# Editing a nanobody against a PH domain-containing protein

The target is a PH domain-containing protein from Euteleostomi: LNNHTGVEGTLIKKSQQKRRTSPCNYKERLFVLDTQDLTYSEQRPGKKPSQKGCIELSRIKCVEIVCSEAPIPCSNKYPFQVVHDNCYLYIFAPDNDCRQRWVRKNKYV

The starting nanobody, numbered sequentially along its chain: QVQLVESGGGMVQPGGSLRLSCAASGFTFERYFMSWVRRAPGKGPEWVSTISRFGSASYYADSVKGRFTISRDNAKNTLYLQMNSLKPEDTALYYCARDDLRGDDDDTFGYWGQGTQVTVSS

A model of the two together, with the target as the first chain:
């Protein structure tokens, strides 16, 4: 039975603060989901990790699988999105089982 | 009250090994990253290692990478540091710290234990 409180894993995040002339950035982050929030943190070799974002679960409207119309310039090819407030958080999983796990876990929280 | 109690320190010759433990109580252990920090004589605190909430990611300072291994047992509310190939420069008071990841710098841990002394003598 899966009745545990959290999920964590390294995923790739697309930058949300893209202006029309800014390049898209894909950043590796450790994502952690628990009963209160979804957080993600920077992974730097030889340095202490630091939190880069936190989304309260009460602000998440939905989590859903999405399709990409263009080739994804990273090793993680399985996108999904987190819709929160009036924003989208685009996340790329390394395989479909991982993607499904994250989408399902967000629904149970 | 948050309590962190370190143990397992001692004296060891260079090349030796020690395993530190940290017993945590007074908070939900699995909801926090946990860190080891050390203070060598005459120096300020130095971050050593951090482990994620469920142990899937571990982080090390360059000075200890490949020699130290951080681990945790959430069922026992215990944090560990396996220290191998110890060097005299590893001599320090080692602290277990609850890490809320706010710190850009050195002193952002909100809760620390009293520390356990590790002495590596030539």
């Amino acid at each position: 039975l899966n009745n545990h409180t959290g999920v964590e894993g390294t995923l790739i995040k697309k930058s949300q603060q893209k202006r029309r002339t800014s390049p898209c950035n894909y950043k590796e982050r450790l994502f952690v989901l628990d009963t209160q929030d979804l957080t993600y943190s920077e992974q730097r070799p030889g340095k202490k990790p630091s939190q880069k974002g936190c989304i309260e679960l009460s602000r998440i409207k939905c989590v859903e699988i999405v399709c990409s119309e263009a080739p994804i310039p990273c090793s993680n090819k399985y996108p999904f999105q987190v819709v929160h407030d009036n924003c989208y958080l685009y996340i790329f999983a390394p395989d479909n089982d991982c993607r499904q796990r994250w989408v399902r876990k967000n629904k149970y929280v | 009250q948050v309590q962190l109690v370190e143990s397992g320190g001692g004296m060891v010759q260079p090349g030796g090994s020690l395993r530190l433990s940290c017993a945590a109580s007074g908070f939900t252990f699995e909801r926090y990253f946990m860190s080891w920090v050390r203070r060598a004589p005459g120096k300020g605190p130095e971050w050593v290692s951090t482990i994620s909430r469920f142990g899937s990611a571990s982080y090390y300072a360059d000075s200890v990478k490949g020699r130290f291994t951080i681990s945790r047992d959430n069922a026992k509310n215990t944090l560990y540091l396996q220290m191998n190939s110890l060097k005299p420069e590893d001599t320090a008071l080692y602290y277990c710290a609850r890490d809320d990841l706010r710190g850009d710098d050195d002193d952002t841990f909100g809760y620390w234990g009293q520390g356990t002394q590790v002495t590596v003598s030539s």

Every structure and outcome here is a computer prediction rather than a measurement.

## R53S, A57S and L101G

Q: If the starting design acquires R53S, A57S and L101G, which way does binding move?

A: Probably nowhere; predicted binding stays flat. Binder Ser53 keeps a backbone hydrogen bond to target Glu8 but loses arginine's contacts with target Val32 and Asp34. Binder Ser57 and Gly101 only graze the target. New packing between binder Phe54 and target Val32 may compensate. The starting design stays.

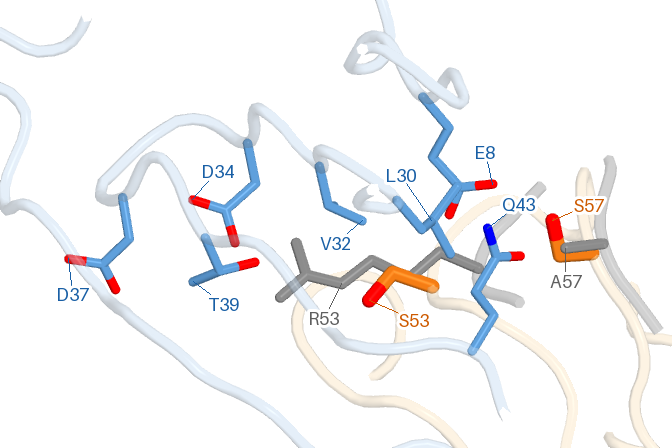
R53S and A57S near target Glu8, Leu30, Val32 and Asp34, with old side chains gray, new ones orange and target residues blue. These views use one predicted model apiece and draw its polar contacts as dashes; the text follows the consensus of the predictions, so the two can differ.

## T50A

Q: T50A: good idea or bad idea for binding?

A: Bad idea; predicted binding drops sharply. Binder Thr50 rests against target Pro49, and alanine may be too small to fill that space, although the mutant has no reliable pose to confirm it.

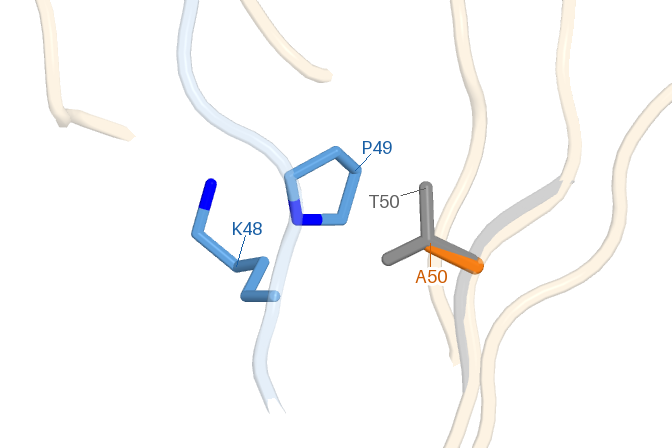
T50A laid onto the earlier design's pose, beside target Lys48 and Pro49.

## R31S, R53Y and G55H

Q: After R31S, R53Y and G55H, how well does the nanobody bind?

A: Far less well, the prediction says. Beforehand, binder Arg31 hydrogen-bonds to target Gln36, while the backbones of binder Arg53 and Gly55 hold target Glu8. The mutant cannot be placed with confidence, and no single edit can be blamed.

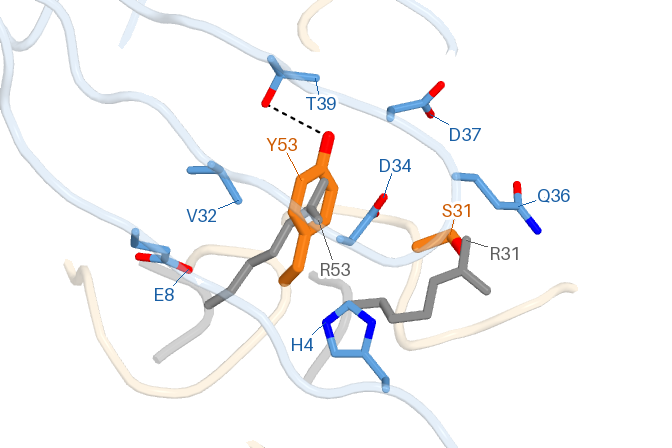
R53Y and R31S near target Glu8, Val32, Asp34 and Gln36.

## R31S and R53H

Q: Is binding diminished in the mutant with R31S and R53H?

A: No, it is predicted to be undiminished. Binder Ser31 lets go of target Gln36. Binder His53 loses the salt bridge to target Asp34 but still meets target Glu8 and Val32, so that bridge looks dispensable. With no gain, the starting design stays.

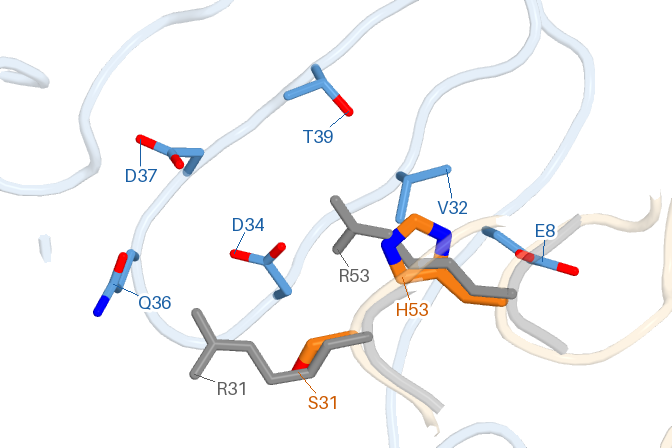
R53H and R31S near target Glu8, Val32, Asp34 and Gln36.

## R53V and L101H

Q: Any binding benefit from R53V and L101H?

A: None; the pair is a predicted liability. Binder Arg53 contacts target Glu8, Val32 and Asp34, and binder Leu101 lies along target Pro49, Ser50 and Gln51. The mutant's placement is too uncertain for contacts to explain the drop.

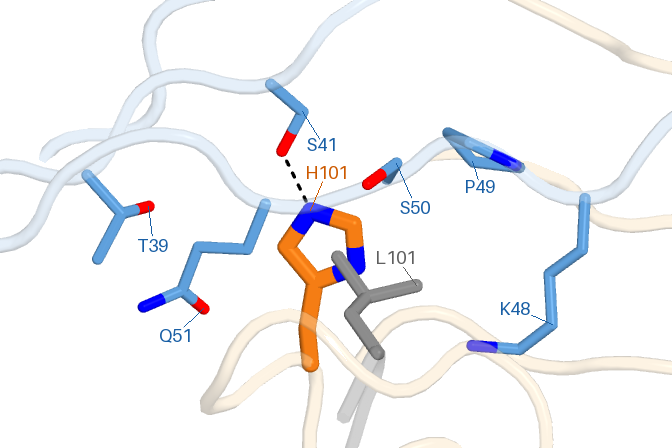
L101H beside target Pro49, Ser50 and Gln51.

## E30H, T108Y and F109Y

Q: Suppose the best design so far acquires E30H, T108Y and F109Y. Where does binding go?

A: Its computed strength stays level. Binder His30 loses glutamate's hydrogen bond to target Thr5, and binder Tyr108 finds no lasting partner. Binder Tyr109, still aromatic, leans on target Lys48 as phenylalanine does. The edits are not kept.

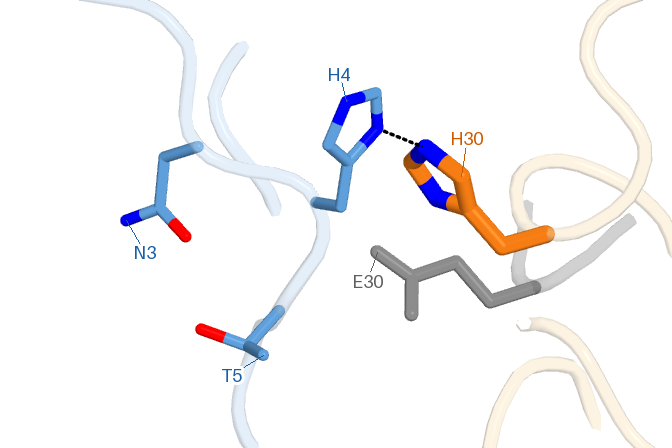
E30H near target Asn3, His4 and Thr5.

## R53P and A57V

Q: R53P with A57V: good idea or bad idea?

A: Good idea; predicted affinity rises, and both edits carry forward. Binder Pro53 still sits against target Val32, and binder Val57 against target Leu30. Nonpolar side chains plausibly suit this hydrophobic stretch of strand. The gain comes even though binder position 53 gives up its bonds to target Glu8 and Asp34, and binder Tyr59 its hydrogen bond to target Gln43.

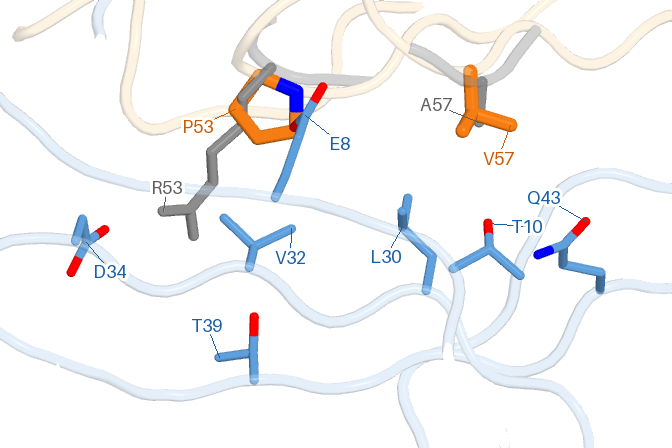
R53P and A57V near target Glu8, Leu30, Val32 and Asp34.

## R31S and L101N

Q: How well does the nanobody bind after R31S and L101N?

A: Much less well, by prediction. In the best design so far, binder Arg31 forms salt bridges with target Asp34 and Asp37, which serine cannot do. Polar asparagine may also pack less well than binder Leu101. With no trustworthy pose, both reasons remain guesses.

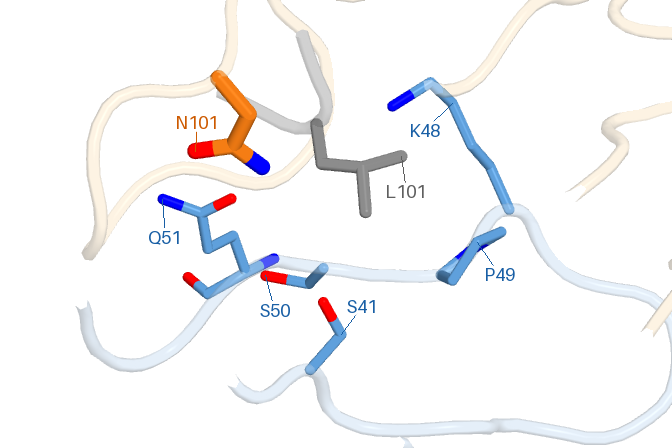
L101N beside target Pro49, Ser50 and Gln51.

## R31Y, S52N and L101K

Q: Do R31Y, S52N and L101K diminish binding?

A: Yes, modelled binding is greatly diminished. The edits remove binder Arg31's charge, replace the binder Ser52 that hydrogen-bonds to target Glu8, and put a charge where binder Leu101 packs. No dependable pose emerges, and their effects cannot be separated.

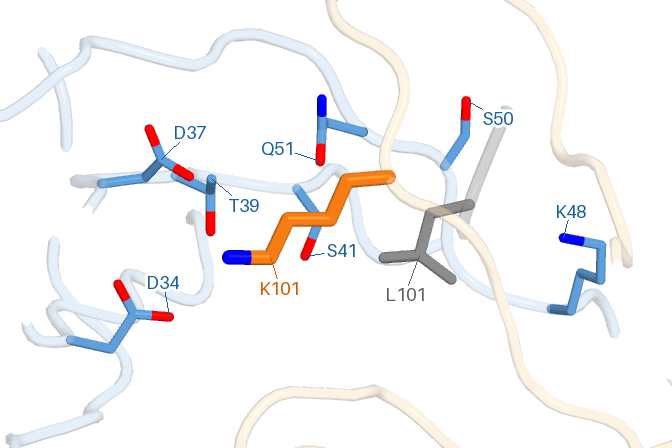
L101K laid onto the earlier design's pose, near target Lys48, Ser50 and Gln51.

## F54N

Q: Does binding benefit from F54N?

A: No, it is expected to suffer. Binder Phe54 covers target Gly6, Val7 and Glu8. Asparagine adds a hydrogen bond to the target Gly6 backbone but leaves Val7, and binder Gly55 and Ser56 lose their backbone bonds to target Glu8. The ring seems to help seat this whole CDR2 loop.

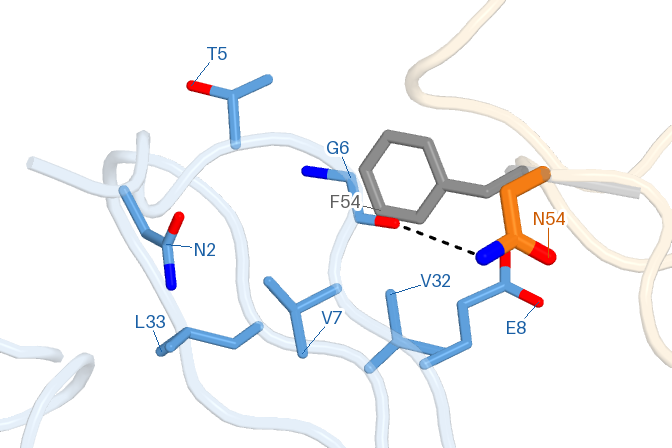
F54N beside target Gly6, Val7 and Glu8.

## R31K and L101I

Q: If the best design so far takes on R31K and L101I, which way does binding move?

A: Downward, according to the prediction. Binder Lys31 keeps bonds to target Asp34 and Gln36 but misses Asp37. Binder Ile101 packs only against target Gln51 and loses the backbone hydrogen bond there. Both swaps preserve charge and polarity, so shape probably matters at one site or both.

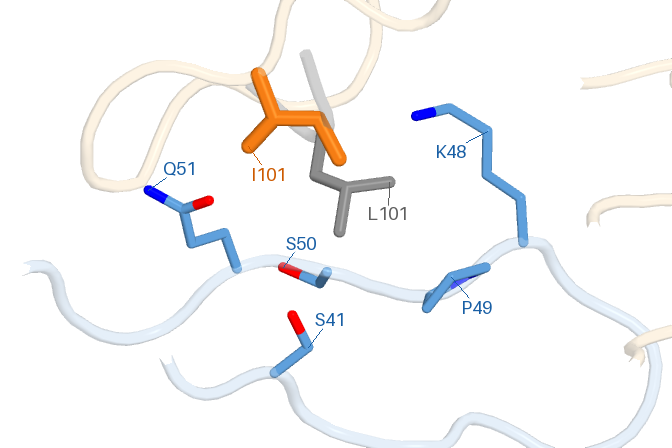
L101I beside target Pro49, Ser50 and Gln51.

## F33V

Q: Is F33V a good or a bad idea for binding?

A: A bad one; computed binding falls steeply. Binder Phe33, in CDR1, spans target Leu30, Val32 and Pro49, whereas valine makes no stable contact. Being hydrophobic is apparently not enough without the ring's reach.

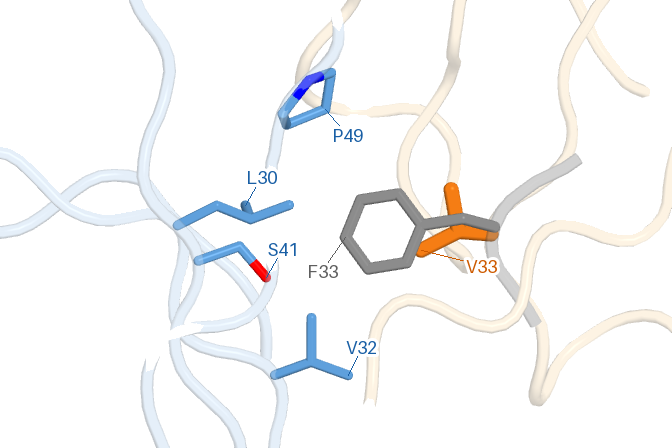
F33V near target Leu30, Val32 and Pro49.

## S52F, Y59T and D106Q

Q: After S52F, Y59T and D106Q, how well does the nanobody bind?

A: It is predicted to bind less well. Binder Phe52 trades a hydrogen bond to target Glu8 for packing against target Leu30 and Val32, perhaps crowding binder Phe33, which loses its Leu30 contact. Binder Thr59 no longer reaches target Pro49, and binder Gln106 only brushes target Lys48.

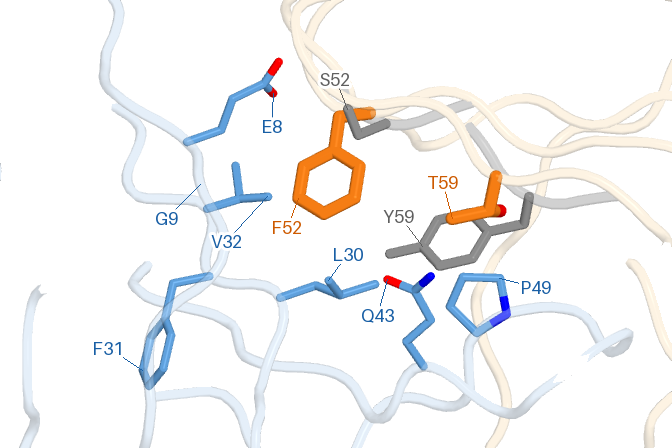
S52F and Y59T near target Glu8, Leu30, Val32, Gln43 and Pro49.

## E30H, F33W and P53N

Q: Is binding diminished with E30H, F33W and P53N?

A: Yes, the predicted loss is large. Binder Glu30 hardly engages the target, but binder Phe33 and Pro53 both meet target Val32. Bulky tryptophan or polar asparagine may fit that patch poorly, though the mutant's pose is too doubtful to tell.

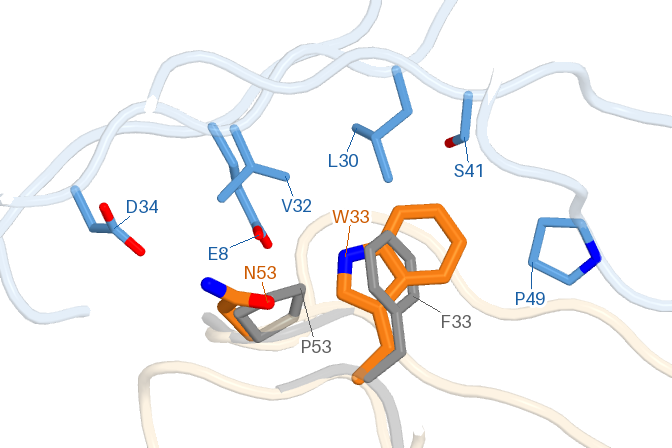
F33W and P53N laid onto the earlier design's pose, near target Leu30, Val32 and Pro49.

## D107V

Q: Any binding benefit from D107V?

A: Yes, a predicted benefit, and the edit carries forward. Neither side chain at this binder CDR3 position holds a target contact, so the effect is probably indirect. Binder Asp106 now packs against target Lys48, and binder Arg31 against target Asp34, suggesting that the loops settle differently.

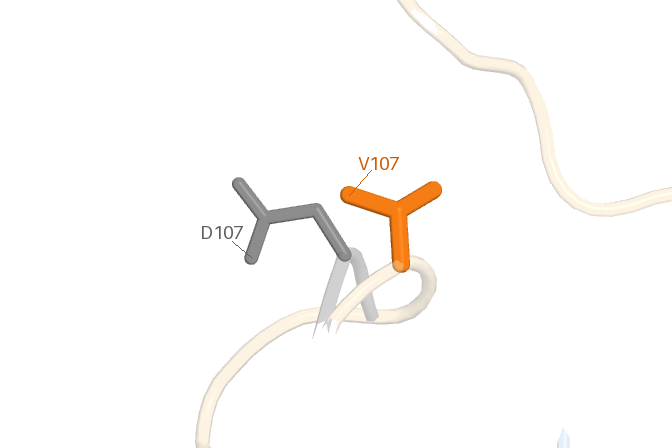
D107V, with no target residue close enough to be drawn.

## D106P, T108A and F109Q

Q: Add D106P, T108A and F109Q, and which way does binding move?

A: Upward in the prediction, making this the best design so far. The contacts do not explain why: binder Pro106 gives up aspartate's salt bridge to target Arg44, binder Gln109 loses the ring's packing against target Lys48, and binder position 108 remains without a partner. Proline might stiffen CDR3, but no mutant isolates it.

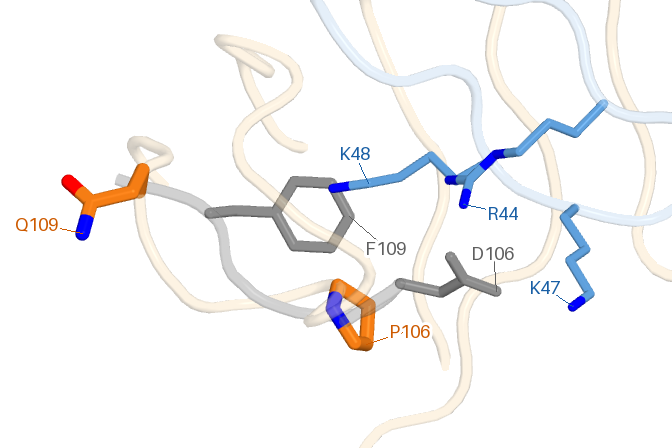
D106P and F109Q near target Arg44, Lys47 and Lys48.

## R31Y and F33L

Q: R31Y with F33L: good idea or bad idea?

A: Bad idea; modelled binding plunges. Binder Tyr31 touches target Thr35 but cannot replace arginine's salt bridges to target Asp34 and Asp37, and binder Leu33 merely skims target Leu30. Binder Trp47, Thr50 and Leu101 each lose a contact too, hinting at a wider shift.

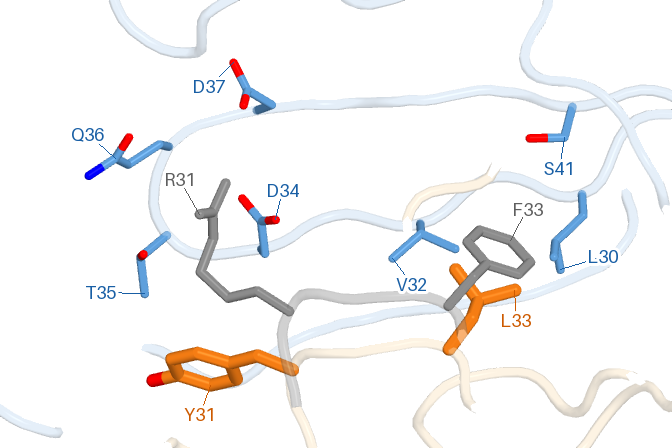
R31Y and F33L near target Leu30, Val32, Asp34, Thr35 and Asp37.

## V57A

Q: After V57A, how well does the nanobody bind?

A: About as well as before, by prediction, so binder Val57 stays. Alanine also reaches target Leu30. This suggests that the earlier gain from R53P and A57V owes more to proline, although CDR3 has changed since.

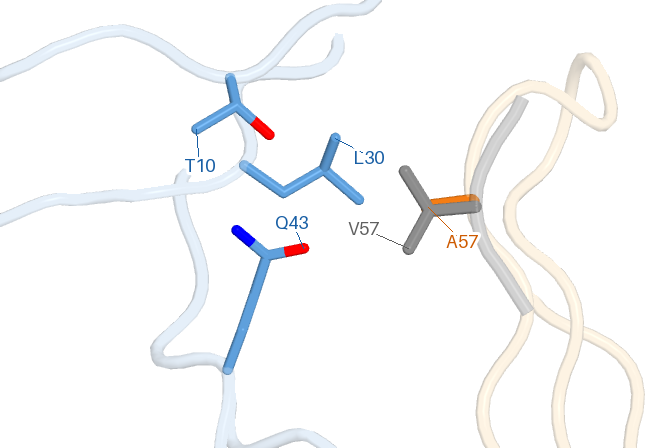
V57A near target Thr10, Leu30 and Gln43.

## The final design and what the target wants

The best design overall carries R53P, A57V, D106P, D107V, T108A and F109Q, and is predicted to bind far better than the start: QVQLVESGGGMVQPGGSLRLSCAASGFTFERYFMSWVRRAPGKGPEWVSTISPFGSVSYYADSVKGRFTISRDNAKNTLYLQMNSLKPEDTALYYCARDDLRGDDPVAQGYWGQGTQVTVSS

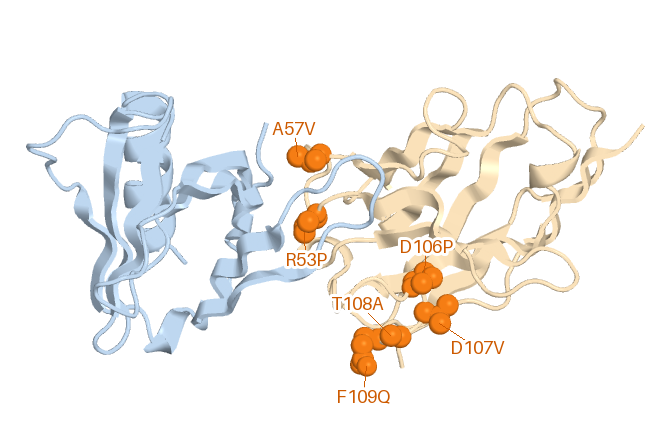
The whole final complex, with the target pale blue, the binder pale orange and side chains that differ from the start as orange spheres.

In this confidently modelled interface, the predictions favor nonpolar cover for target Leu30 and Val32: phenylalanine at binder position 33, proline at 53, and valine or alanine at 57. Every mutant that replaces binder Phe33 fares far worse. Next door, target Glu8 takes hydrogen bonds from binder Ser52, Ser56 and the backbone of residues 54 to 56, an arrangement that appears to need the ring of binder Phe54.

Arginine is favored at binder position 31, facing target Asp34 and Asp37, although serine is tolerated in an early mutant. Around target Lys48 and Pro49, binder Trp47, Thr50, Tyr59 and Leu101 supply packing, while binder Asp99 and Asp104 pair with target Lys48 and Arg44. Leucine is the safest choice at binder position 101, though it is never edited alone and a mutant with glycine there holds level.

The predictions argue against shrinking binder Phe33 or Thr50, or trading binder Phe54 for a small polar residue. They leave the most room at binder positions 106 to 109, where gains come without the edited side chains gripping the target.